The target was a Holliday junction resolvase from Lacticaseibacillus, an enzyme that cuts four-way DNA junctions. The site combined a strand near its C-terminus with neighbouring helices and loops, and the binder was an antibody Fv.

Target sequence: MTQYAQRAFTGEPLEGPIDFRLKIYRPIQKAGSKALKAKKVSGEILPTVKPDLDNVYKAVSDALTGIVYVDDNQVTDLLVIKRYSDNPRVEVEIKGLE

Starting Fv: VH: QVQLVQSGAEVKKPGSSVKVSCKASGGSFLLSQFSWVRQAPGQGLEWMGWISRILDYENYAQKFQGRVIITADESSNTAYMELNSLKSEDTAVYYCAKSPLPIYVHGKDNDPGAGDIWGQGTMVTVSS VL: DIVLTQTPLSLPVSLGDQASISCRSSQSLLYDDGYTSLHWYLQKPGQSPKLLIYKASNRLSGVPDRFSGSGSGTDFTLKISRVEAEDLGVYFCSQDYNYTSYTFGAGTKLELK

This is the structural model for those sequences.
């Protein structure tokens, strides 16, 4: 259970089916030209390096269980993407499908 | 309660190495970023590097590149910092700090900030 | 590296005074989405640093409202409206904008006259 989820979500956990969208923004490597780094920021170049999407999804979905939803088996629709960013972060969008 | 407990003080000779541990209790280890910061006596704070388990990424300050290795062991909830080729100028208190990674949840403005937790510090003295 | 320049380095005060501490960055710390990667810490004698203000102006839970942060881009200010004895120590600004190196200002020692 993460401090961010507890601080951000104060409502009752969702109990119905959910659409789970996970966007992973990983750091841009130190090496490379300004032009190469700009292509990574714009999304023209996509990361084919760690982290693995399934590992991040498992960690995040476990941490949100009991806070945003009751059980991760409620996830019926899942999108997981990975991008470079100069602001590394994990974005989760969860929406009830009822 | 979330706490970071660091290993005890060490006295080292020049040219040797030191490995400081930082054990986390409470909170999510996987969704945390761990940083190492040092403070020489009477001086300011200096970042050495950080590791993120969930992003599978570590990065080092240029000053320490090639001398520092930062690792994390999920099974023991422990982060480590190893500094090689010690010099007398490496005498300092070494801190670990844990901060949560930003996670944005739909319908909420999740502002993760730098709500971090610091260990108690580990004094490393390098003298001949 | 991003250099953070704090002024003053020493700030003698009487209890009850207003205190103001400046931090200037060698480059903008503002992301396109409005995130500002500047933070303020207090280190009391014999203790590890503690976060007070994150993202330039947001007080961490439990920090008294006499602390306020302001500024954007390159120029930032921490203010204490009425200094109390527990506020004495060294204040550091920090930035986490550059993913390859995080930096701190040199510190401002808030001390009694």
């Amino acid at each position: 259970m993460t401090q961010y989820a507890q601080r951000a979500f104060t409502g009752e956990p969702l109990e119905g089916p959910i659409d789970f969208r996970l966007k992973i923004y990983r750091p841009i490597q130190k090496a490379g030209s300004k032009a190469l780094k700009a292509k990574k920021v714009s999304g023209e170049i996509l990361p084919t390096v760690k982290p693995d999407l399934d590992n991040v999804y498992k960690a995040v979905s476990d941490a949100l269980t009991g806070i945003v939803y009751v059980d991760d088996n409620q996830v019926t629709d899942l999108l997981v993407i990975k991008r470079y960013s100069d602001n590394p972060r994990v974005e989760v969008e969860i929406k009830g499908l009822e | 309660q979330v706490q970071l407990v660091q290993s005890g003080a060490e006295v080292k000779k020049p040219g040797s190495s030191v490995k400081v541990s930082c054990k986390a209790s409470g909170g999510s280890f996987l969704l945390s970023q761990f940083s190492w910061v040092r403070q020489a006596p009477g001086q300011g704070l200096e970042w050495m590097g950080w590791i993120s388990r969930i992003l599978d990424y570590e990065n080092y300050a240029q000053k320490f590149q090639g001398r520092v290795i930062i690792t994390a062991d999920e099974s023991s909830n422990t982060a480590y910092m190893e500094l090689n080729s010690l010099k007398s100028e490496d005498t300092a208190v070494y801190y670990c700090a844990k901060s949560p990674l930003p996670i944005y949840v739909h319908g909420k403005d999740n502002d993760p900030g730098a709500g971090d937790i610091w260990g108690q510090g580990t004094m490393v003295t390098v003298s001949s | 590296d991003i250099v953070l320049t704090q002024t003053p380095l020493s700030l003698p005060v009487s209890l009850g005074d207003q205190a103001s501490i400046s931090c200037r960055s060698s480059q903008s710390l503002l992301y396109d989405d409005g995130y500002t990667s500047l933070h303020w810490y207090l280190q009391k004698p014999g203790q590890s640093p503690k976060l007070l203000i994150y993202k330039a102006s947001n007080r961490l839970s439990g920090v008294p409202d006499r602390f306020s942060g302001s500024g954007s881009g390159t120029d930032f200010t921490l203010k204490i409206s009425r200094v109390e004895a527990e506020d004495l120590g060294v204040y550091f600004c920090s930035q986490d904008y550059n993913y390859t190196s995080y930096t701190f200002g040199a510190g401002t020692k808030l001390e009694l006259k």

All structures and binding outcomes described here were computed, and none was measured. Residues are numbered sequentially along each chain, not by an antibody scheme.

At the start, heavy-chain Pro102, Tyr104 and His106 in CDR-H3 formed backbone hydrogen bonds with the target strand at Val90 and Val92. CDR-H2 lay against target Pro27, Lys50, Pro51 and Val56.

The first variant changed heavy-chain leucine 55 to phenylalanine and light-chain threonine 100 to arginine. It was predicted to bind better and became the running best. In CDR-H2, leucine had touched only target Pro27, whereas phenylalanine also reached Tyr25, Arg26, Pro88 and Arg89 in a shifted pose. The CDR-L3 arginine traded packing against target Lys30 for a hydrogen bond to the Ile28 backbone. Broader packing, the new bond or both may have outweighed its charge sitting near that lysine.

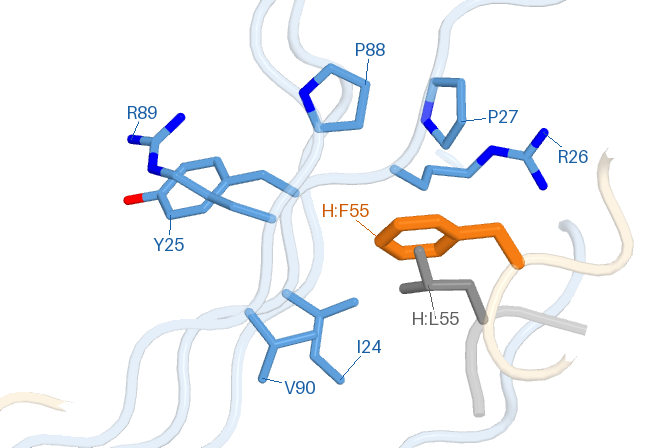
Heavy-chain leucine 55 to phenylalanine, with the old side chain gray, the new one orange, and target residues including Tyr25, Pro27 and Pro88 blue. Only one of the repeated predictions is pictured each time, with dashes for its possible hydrogen bonds; some don't hold up in repeat predictions, and the text doesn't count them.

Changing heavy-chain isoleucine 103 to alanine and glycine 107 to arginine, both in CDR-H3, was predicted to be neutral, and neither edit was kept. Alanine lost the contacts with target Met1 and Val92, while arginine, like glycine, found no lasting partner. A new hydrogen bond from heavy-chain Tyr57 to the target Ile28 backbone may have offset the loss.

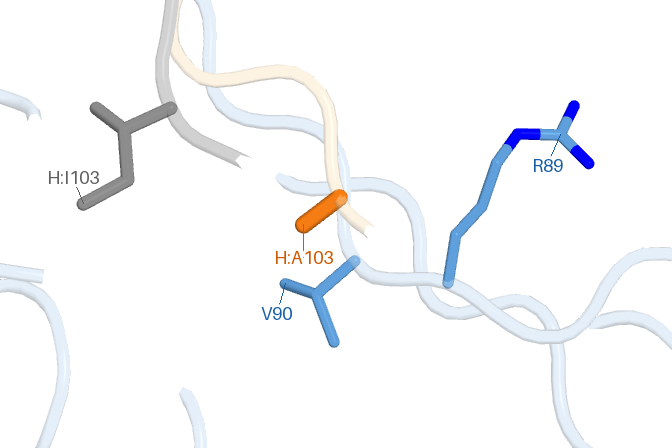
Heavy-chain isoleucine 103 to alanine near target Arg89 and Val90, with the old binder laid onto the new pose.

A variant taking heavy-chain isoleucine 54 to tyrosine and tyrosine 104 to arginine scored below the running best and was dropped. The pose shifted, and the CDR-H2 tyrosine touched target Val90 as well as Val56. The CDR-H3 arginine still paired with the strand, but its side chain lay against target Arg89, where tyrosine had met Glu91. Repulsion between the positive charges was a plausible cause, though the edits were not separated.

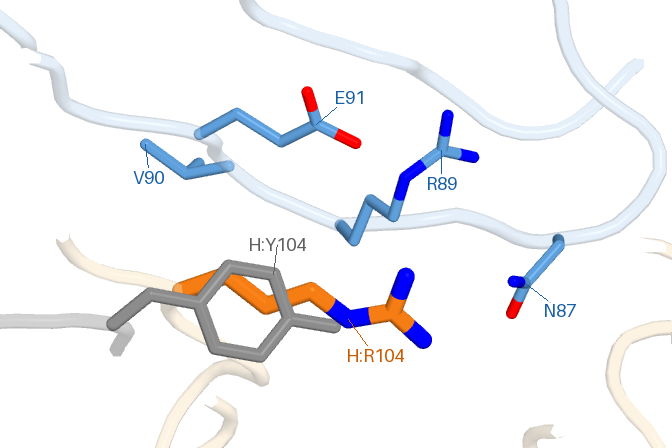
Heavy-chain tyrosine 104 to arginine near target Arg89 and Glu91, with the old binder laid onto the new pose.

Heavy-chain histidine 106 to asparagine, with light-chain leucine 60 to tyrosine, was predicted to be beneficial, and both were carried forward. Histidine had bonded backbone to backbone with target Ile94. In a shifted pose, asparagine paired with target Val92 and also hydrogen-bonded to the Ile94 backbone, a role that suits a short amide. The CDR-L2 tyrosine only grazed target Arg7, where leucine had packed, so the contacts made asparagine the likelier contributor.

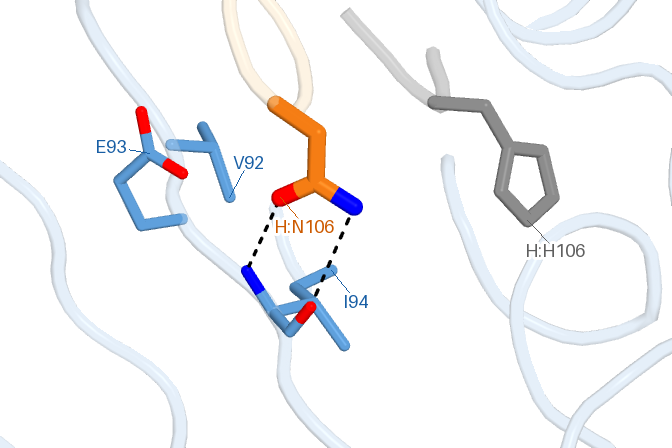
Heavy-chain histidine 106 to asparagine near target Val92 and Ile94, with the old binder laid onto the new pose.

Next came heavy-chain isoleucine 54 to leucine and asparagine 110 to isoleucine, which scored above the running best and replaced it. Leucine kept target Pro51 but lost Val56. The CDR-H3 residue moved from target Arg7 and Ala8 to Met1, Tyr4 and Ala5, a largely nonpolar surface that probably suited isoleucine. Heavy-chain Val105 also gained contact with target Phe9 and Leu64.

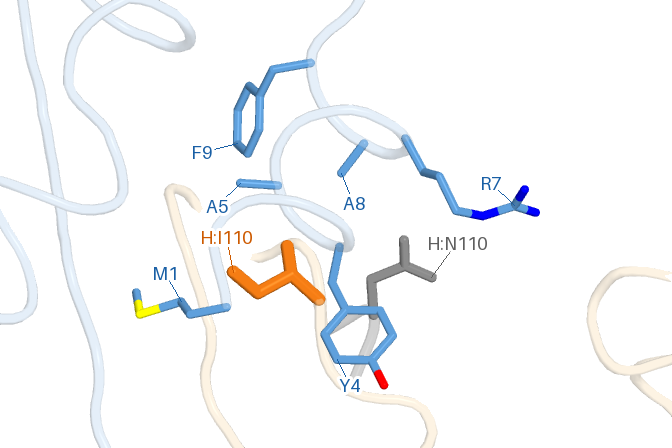
Heavy-chain asparagine 110 to isoleucine among target Met1, Tyr4, Ala5 and Ala8.

Editing heavy-chain aspartate 56 to tyrosine and aspartate 116 to glutamate left predicted binding about the same, so the running best stood. The CDR-H2 tyrosine rested against target Lys50 as aspartate had, suggesting that a negative charge was dispensable there. The CDR-H3 glutamate preserved a hydrogen bond to target Tyr4 and added packing against it, without evident gain.

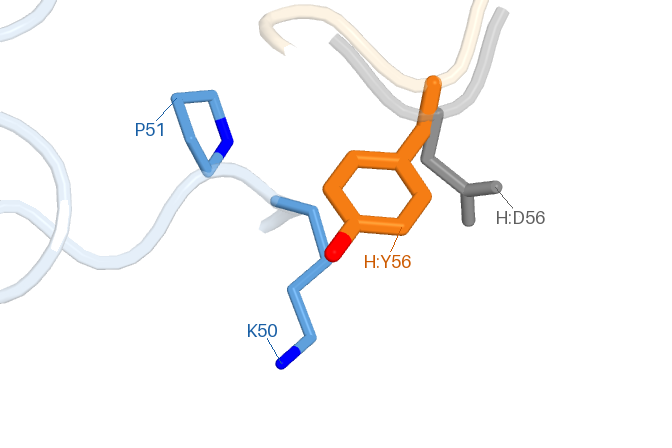
Heavy-chain aspartate 56 to tyrosine beside target Lys50 and Pro51.

With heavy-chain aspartate 56 to glutamate and valine 105 to tyrosine, the Fv was predicted to bind worse, and the pair was discarded. Glutamate retained contact with target Lys50. Valine had sat among target Phe9, Leu64 and Val92; tyrosine lost Leu64 and reached Val68 and Ile94. Nearby, heavy-chain Asn106 and Lys108 lost contacts, including the lysine's hydrogen bond to the target Ala8 backbone. The larger ring may have unsettled the loop around it.

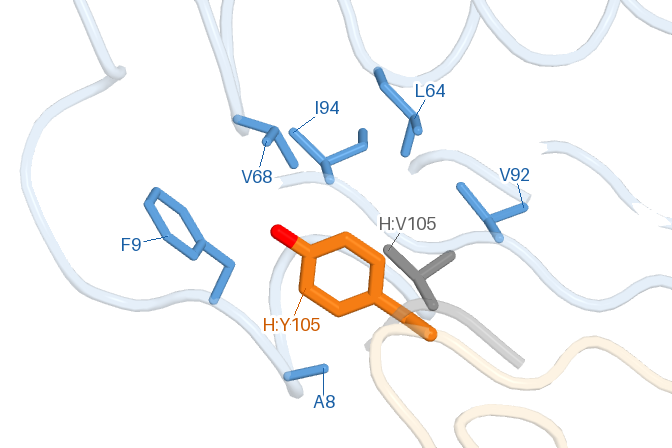
Heavy-chain valine 105 to tyrosine among target Phe9, Leu64, Val68, Val92 and Ile94.

Heavy-chain proline 102 to asparagine and isoleucine 103 to valine scored level with the running best and were not adopted. Asparagine kept the backbone bond to target Val90 and added contact with Arg89, while valine met target Met1 and Val90 just as isoleucine had. Strand pairing relies on backbone atoms, which may explain the tolerance.

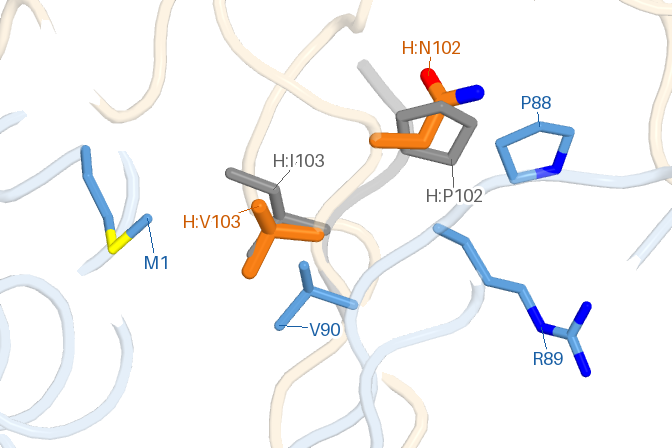
Heavy-chain proline 102 to asparagine and isoleucine 103 to valine near target Met1, Arg89 and Val90.

On its own, heavy-chain aspartate 111 to threonine was predicted to be neutral and was left behind. Either residue at this CDR-H3 position merely brushed target Tyr4, so removing the charge apparently disturbed little. Neighbouring heavy-chain Ile110 exchanged target Tyr4 for Ala8.

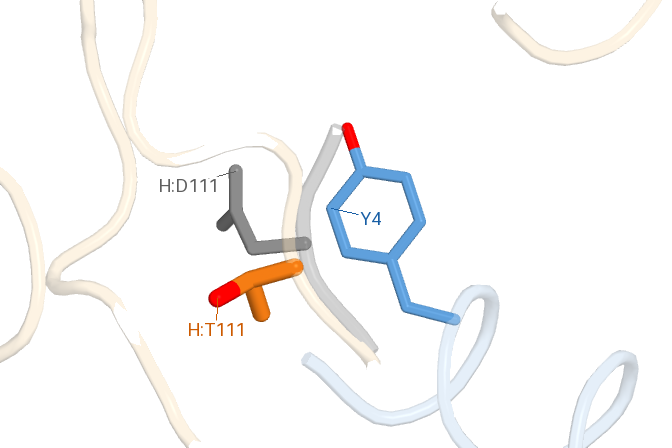
Heavy-chain aspartate 111 to threonine beside target Tyr4.

Combining heavy-chain proline 102 to isoleucine with light-chain tyrosine 97 to glutamine was predicted to be deleterious, leaving the running best unchanged. Isoleucine kept the backbone bond to target Val90 and touched Arg89, much as asparagine had. The CDR-L3 glutamine lost tyrosine's hydrogen bond to target Asn87. Either that loss or a branched residue replacing the rigid proline could have mattered.

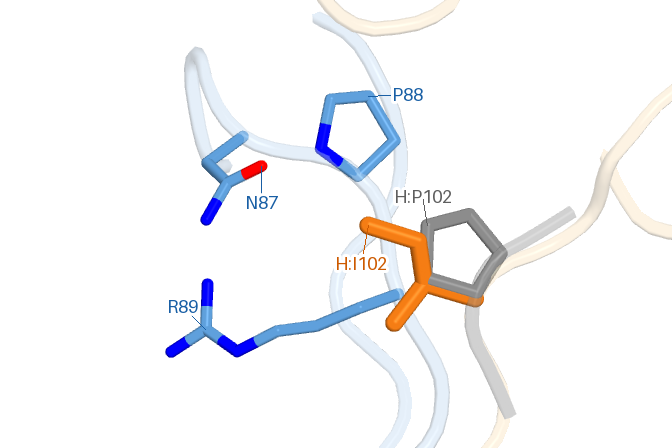
Heavy-chain proline 102 to isoleucine near target Asn87, Pro88 and Arg89.

Heavy-chain lysine 108 to arginine, with light-chain tyrosine 97 to leucine, made no clear difference to predicted binding and was not retained. Arginine reproduced lysine's bond to the target Ala8 backbone and its contact with Phe9. Leucine gave up the bond to target Asn87, so losing that bond seemed insufficient to explain the preceding variant, whose decline the contacts left unresolved.

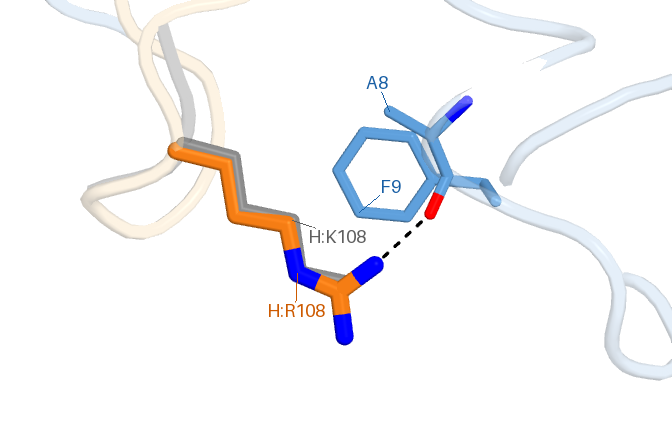
Heavy-chain lysine 108 to arginine beside target Ala8 and Phe9.

The single edit of light-chain tyrosine 31 to lysine was predicted to be beneficial and entered the running best. By this stage the CDR-L1 tyrosine had no stable target contact. Lysine hydrogen-bonded to target Asn87, while light-chain Asp33 lost its own bond there. A long, flexible donor may have reached that amide more comfortably, although light-chain Arg100 also regained its bond to the target Ile28 backbone.

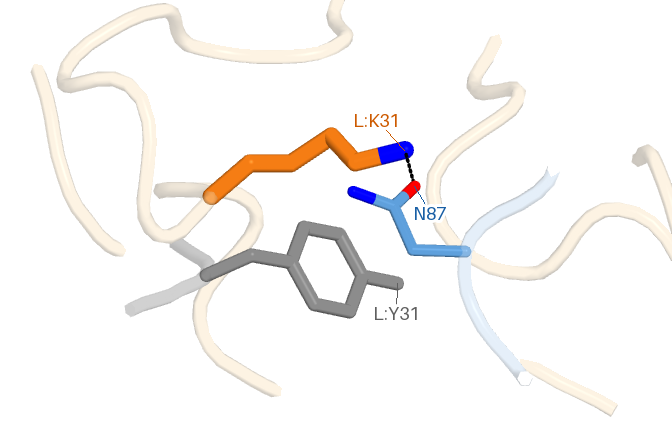
Light-chain tyrosine 31 to lysine beside target Asn87.

Changing heavy-chain asparagine 106 to lysine and isoleucine 117 to valine gave a variant that scored below the running best and was set aside. Lysine maintained backbone pairing with target Val92 but lost the bond to Ile94. Heavy-chain position 117 had no persistent target contact in either form, so the missing amide was the more likely cause.

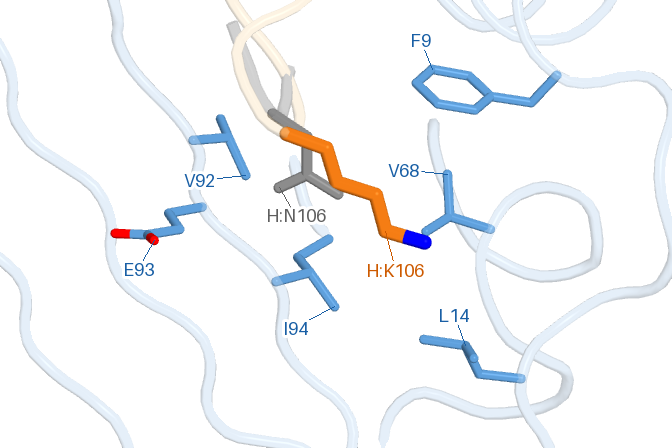
Heavy-chain asparagine 106 to lysine near target Val92, Glu93 and Ile94.

The prediction for heavy-chain glutamine 33 to isoleucine with aspartate 111 to threonine was neutral, and neither went forward. The CDR-H1 position did not engage the target before or after, and threonine lost only a glancing contact with target Tyr4. Both side chains appeared peripheral to the interface.

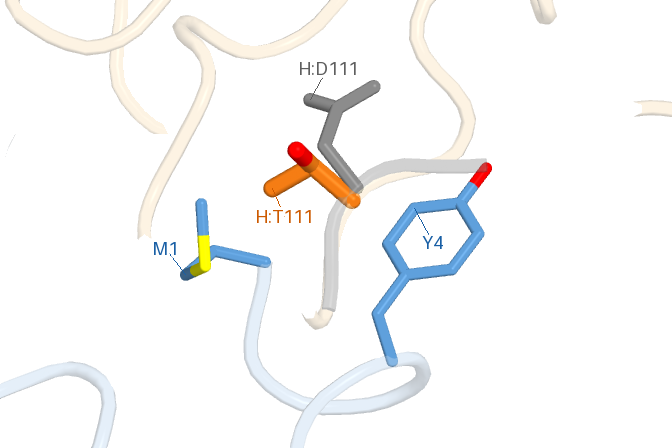
Heavy-chain aspartate 111 to threonine near target Met1 and Tyr4.

A variant carrying heavy-chain proline 100 to aspartate and aspartate 109 to serine was predicted to bind better and became the running best. Neither original CDR-H3 residue had held a target contact. The new aspartate hydrogen-bonded to the target Met1 backbone, plausibly a useful role for a carboxylate, while serine just skimmed target Ala8. Elsewhere, heavy-chain Glu74 gained a salt bridge to target Lys50 as heavy-chain Asp56 left it, and heavy-chain Asn59 let go of target Lys30. The benefit could not be assigned to one change.

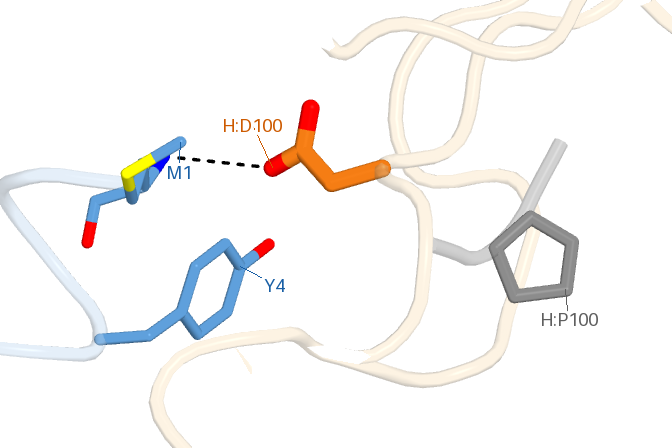
Heavy-chain proline 100 to aspartate near target Met1 and Tyr4, with the old binder laid onto the new pose.

Heavy-chain tyrosine 104 to phenylalanine scored about even with the running best and was not taken up. Contact with target Arg89 and backbone bonds to Val90 and Val92 all persisted, suggesting that the hydroxyl contributed little.

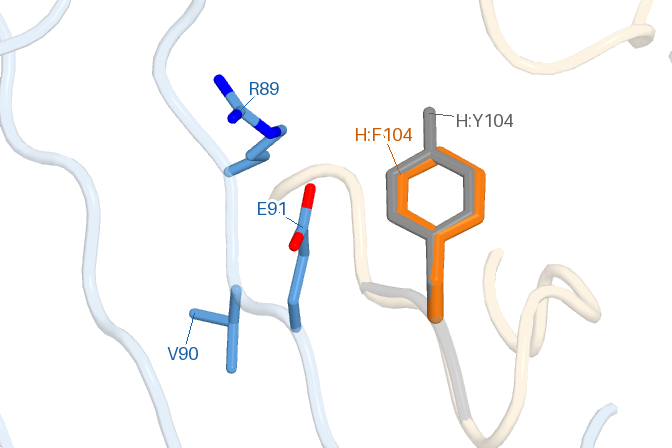
Heavy-chain tyrosine 104 to phenylalanine beside target Arg89, Val90 and Glu91.

The overall best design carried heavy-chain Leu54, Phe55, Asp100, Asn106, Ser109 and Ile110, with light-chain Lys31, Tyr60 and Arg100. It was predicted to bind far better than the starting Fv, and its interface was modelled with confidence.

Final Fv: VH: QVQLVQSGAEVKKPGSSVKVSCKASGGSFLLSQFSWVRQAPGQGLEWMGWISRLFDYENYAQKFQGRVIITADESSNTAYMELNSLKSEDTAVYYCAKSDLPIYVNGKSIDPGAGDIWGQGTMVTVSS VL: DIVLTQTPLSLPVSLGDQASISCRSSQSLLKDDGYTSLHWYLQKPGQSPKLLIYKASNRYSGVPDRFSGSGSGTDFTLKISRVEAEDLGVYFCSQDYNYRSYTFGAGTKLELK

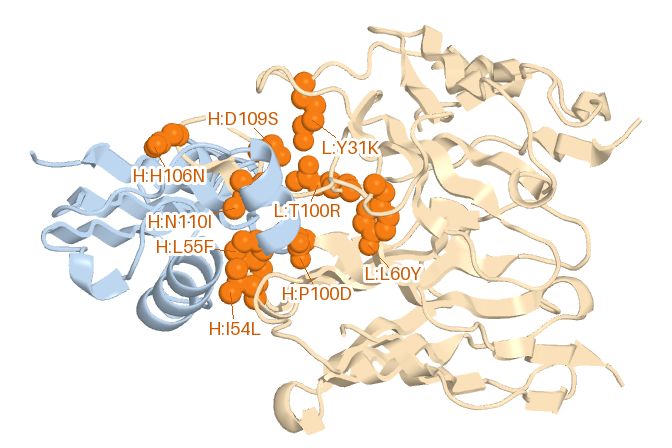
The whole final complex, with the target pale blue, the binder pale orange and side chains that differ from the start as orange spheres.

Against this target, the predictions favored a CDR-H3 that paired its backbone with target Val90 and Val92 through heavy-chain positions 102, 104 and 106. Along that heavy-chain stretch, they preferred an aromatic ring at 104, a compact nonpolar residue at 105 facing target Phe9 and Leu64, and a short amide at 106 for the target Ile94 backbone.

On either side, they favored nonpolar packing: an aromatic at heavy-chain 55 against target Tyr25 to Pro27, an aliphatic neighbour at heavy-chain 54, and isoleucine at heavy-chain 110 on the target's N-terminal helix. Favored polar residues included aspartate at heavy-chain 100 for the target Met1 backbone, and lysine or arginine at heavy-chain 108 for that of target Ala8. Light-chain Lys31 gave the only predicted gain isolated to one edit, though its bond to target Asn87 was not among the final contacts.

The predictions argued against a positive charge beside target Arg89, a bulky ring at heavy-chain 105, lysine at heavy-chain 106, and heavy-chain Ile102 combined with light-chain Gln97. Like most of the preferences, these cautions came from paired edits and remained inferences.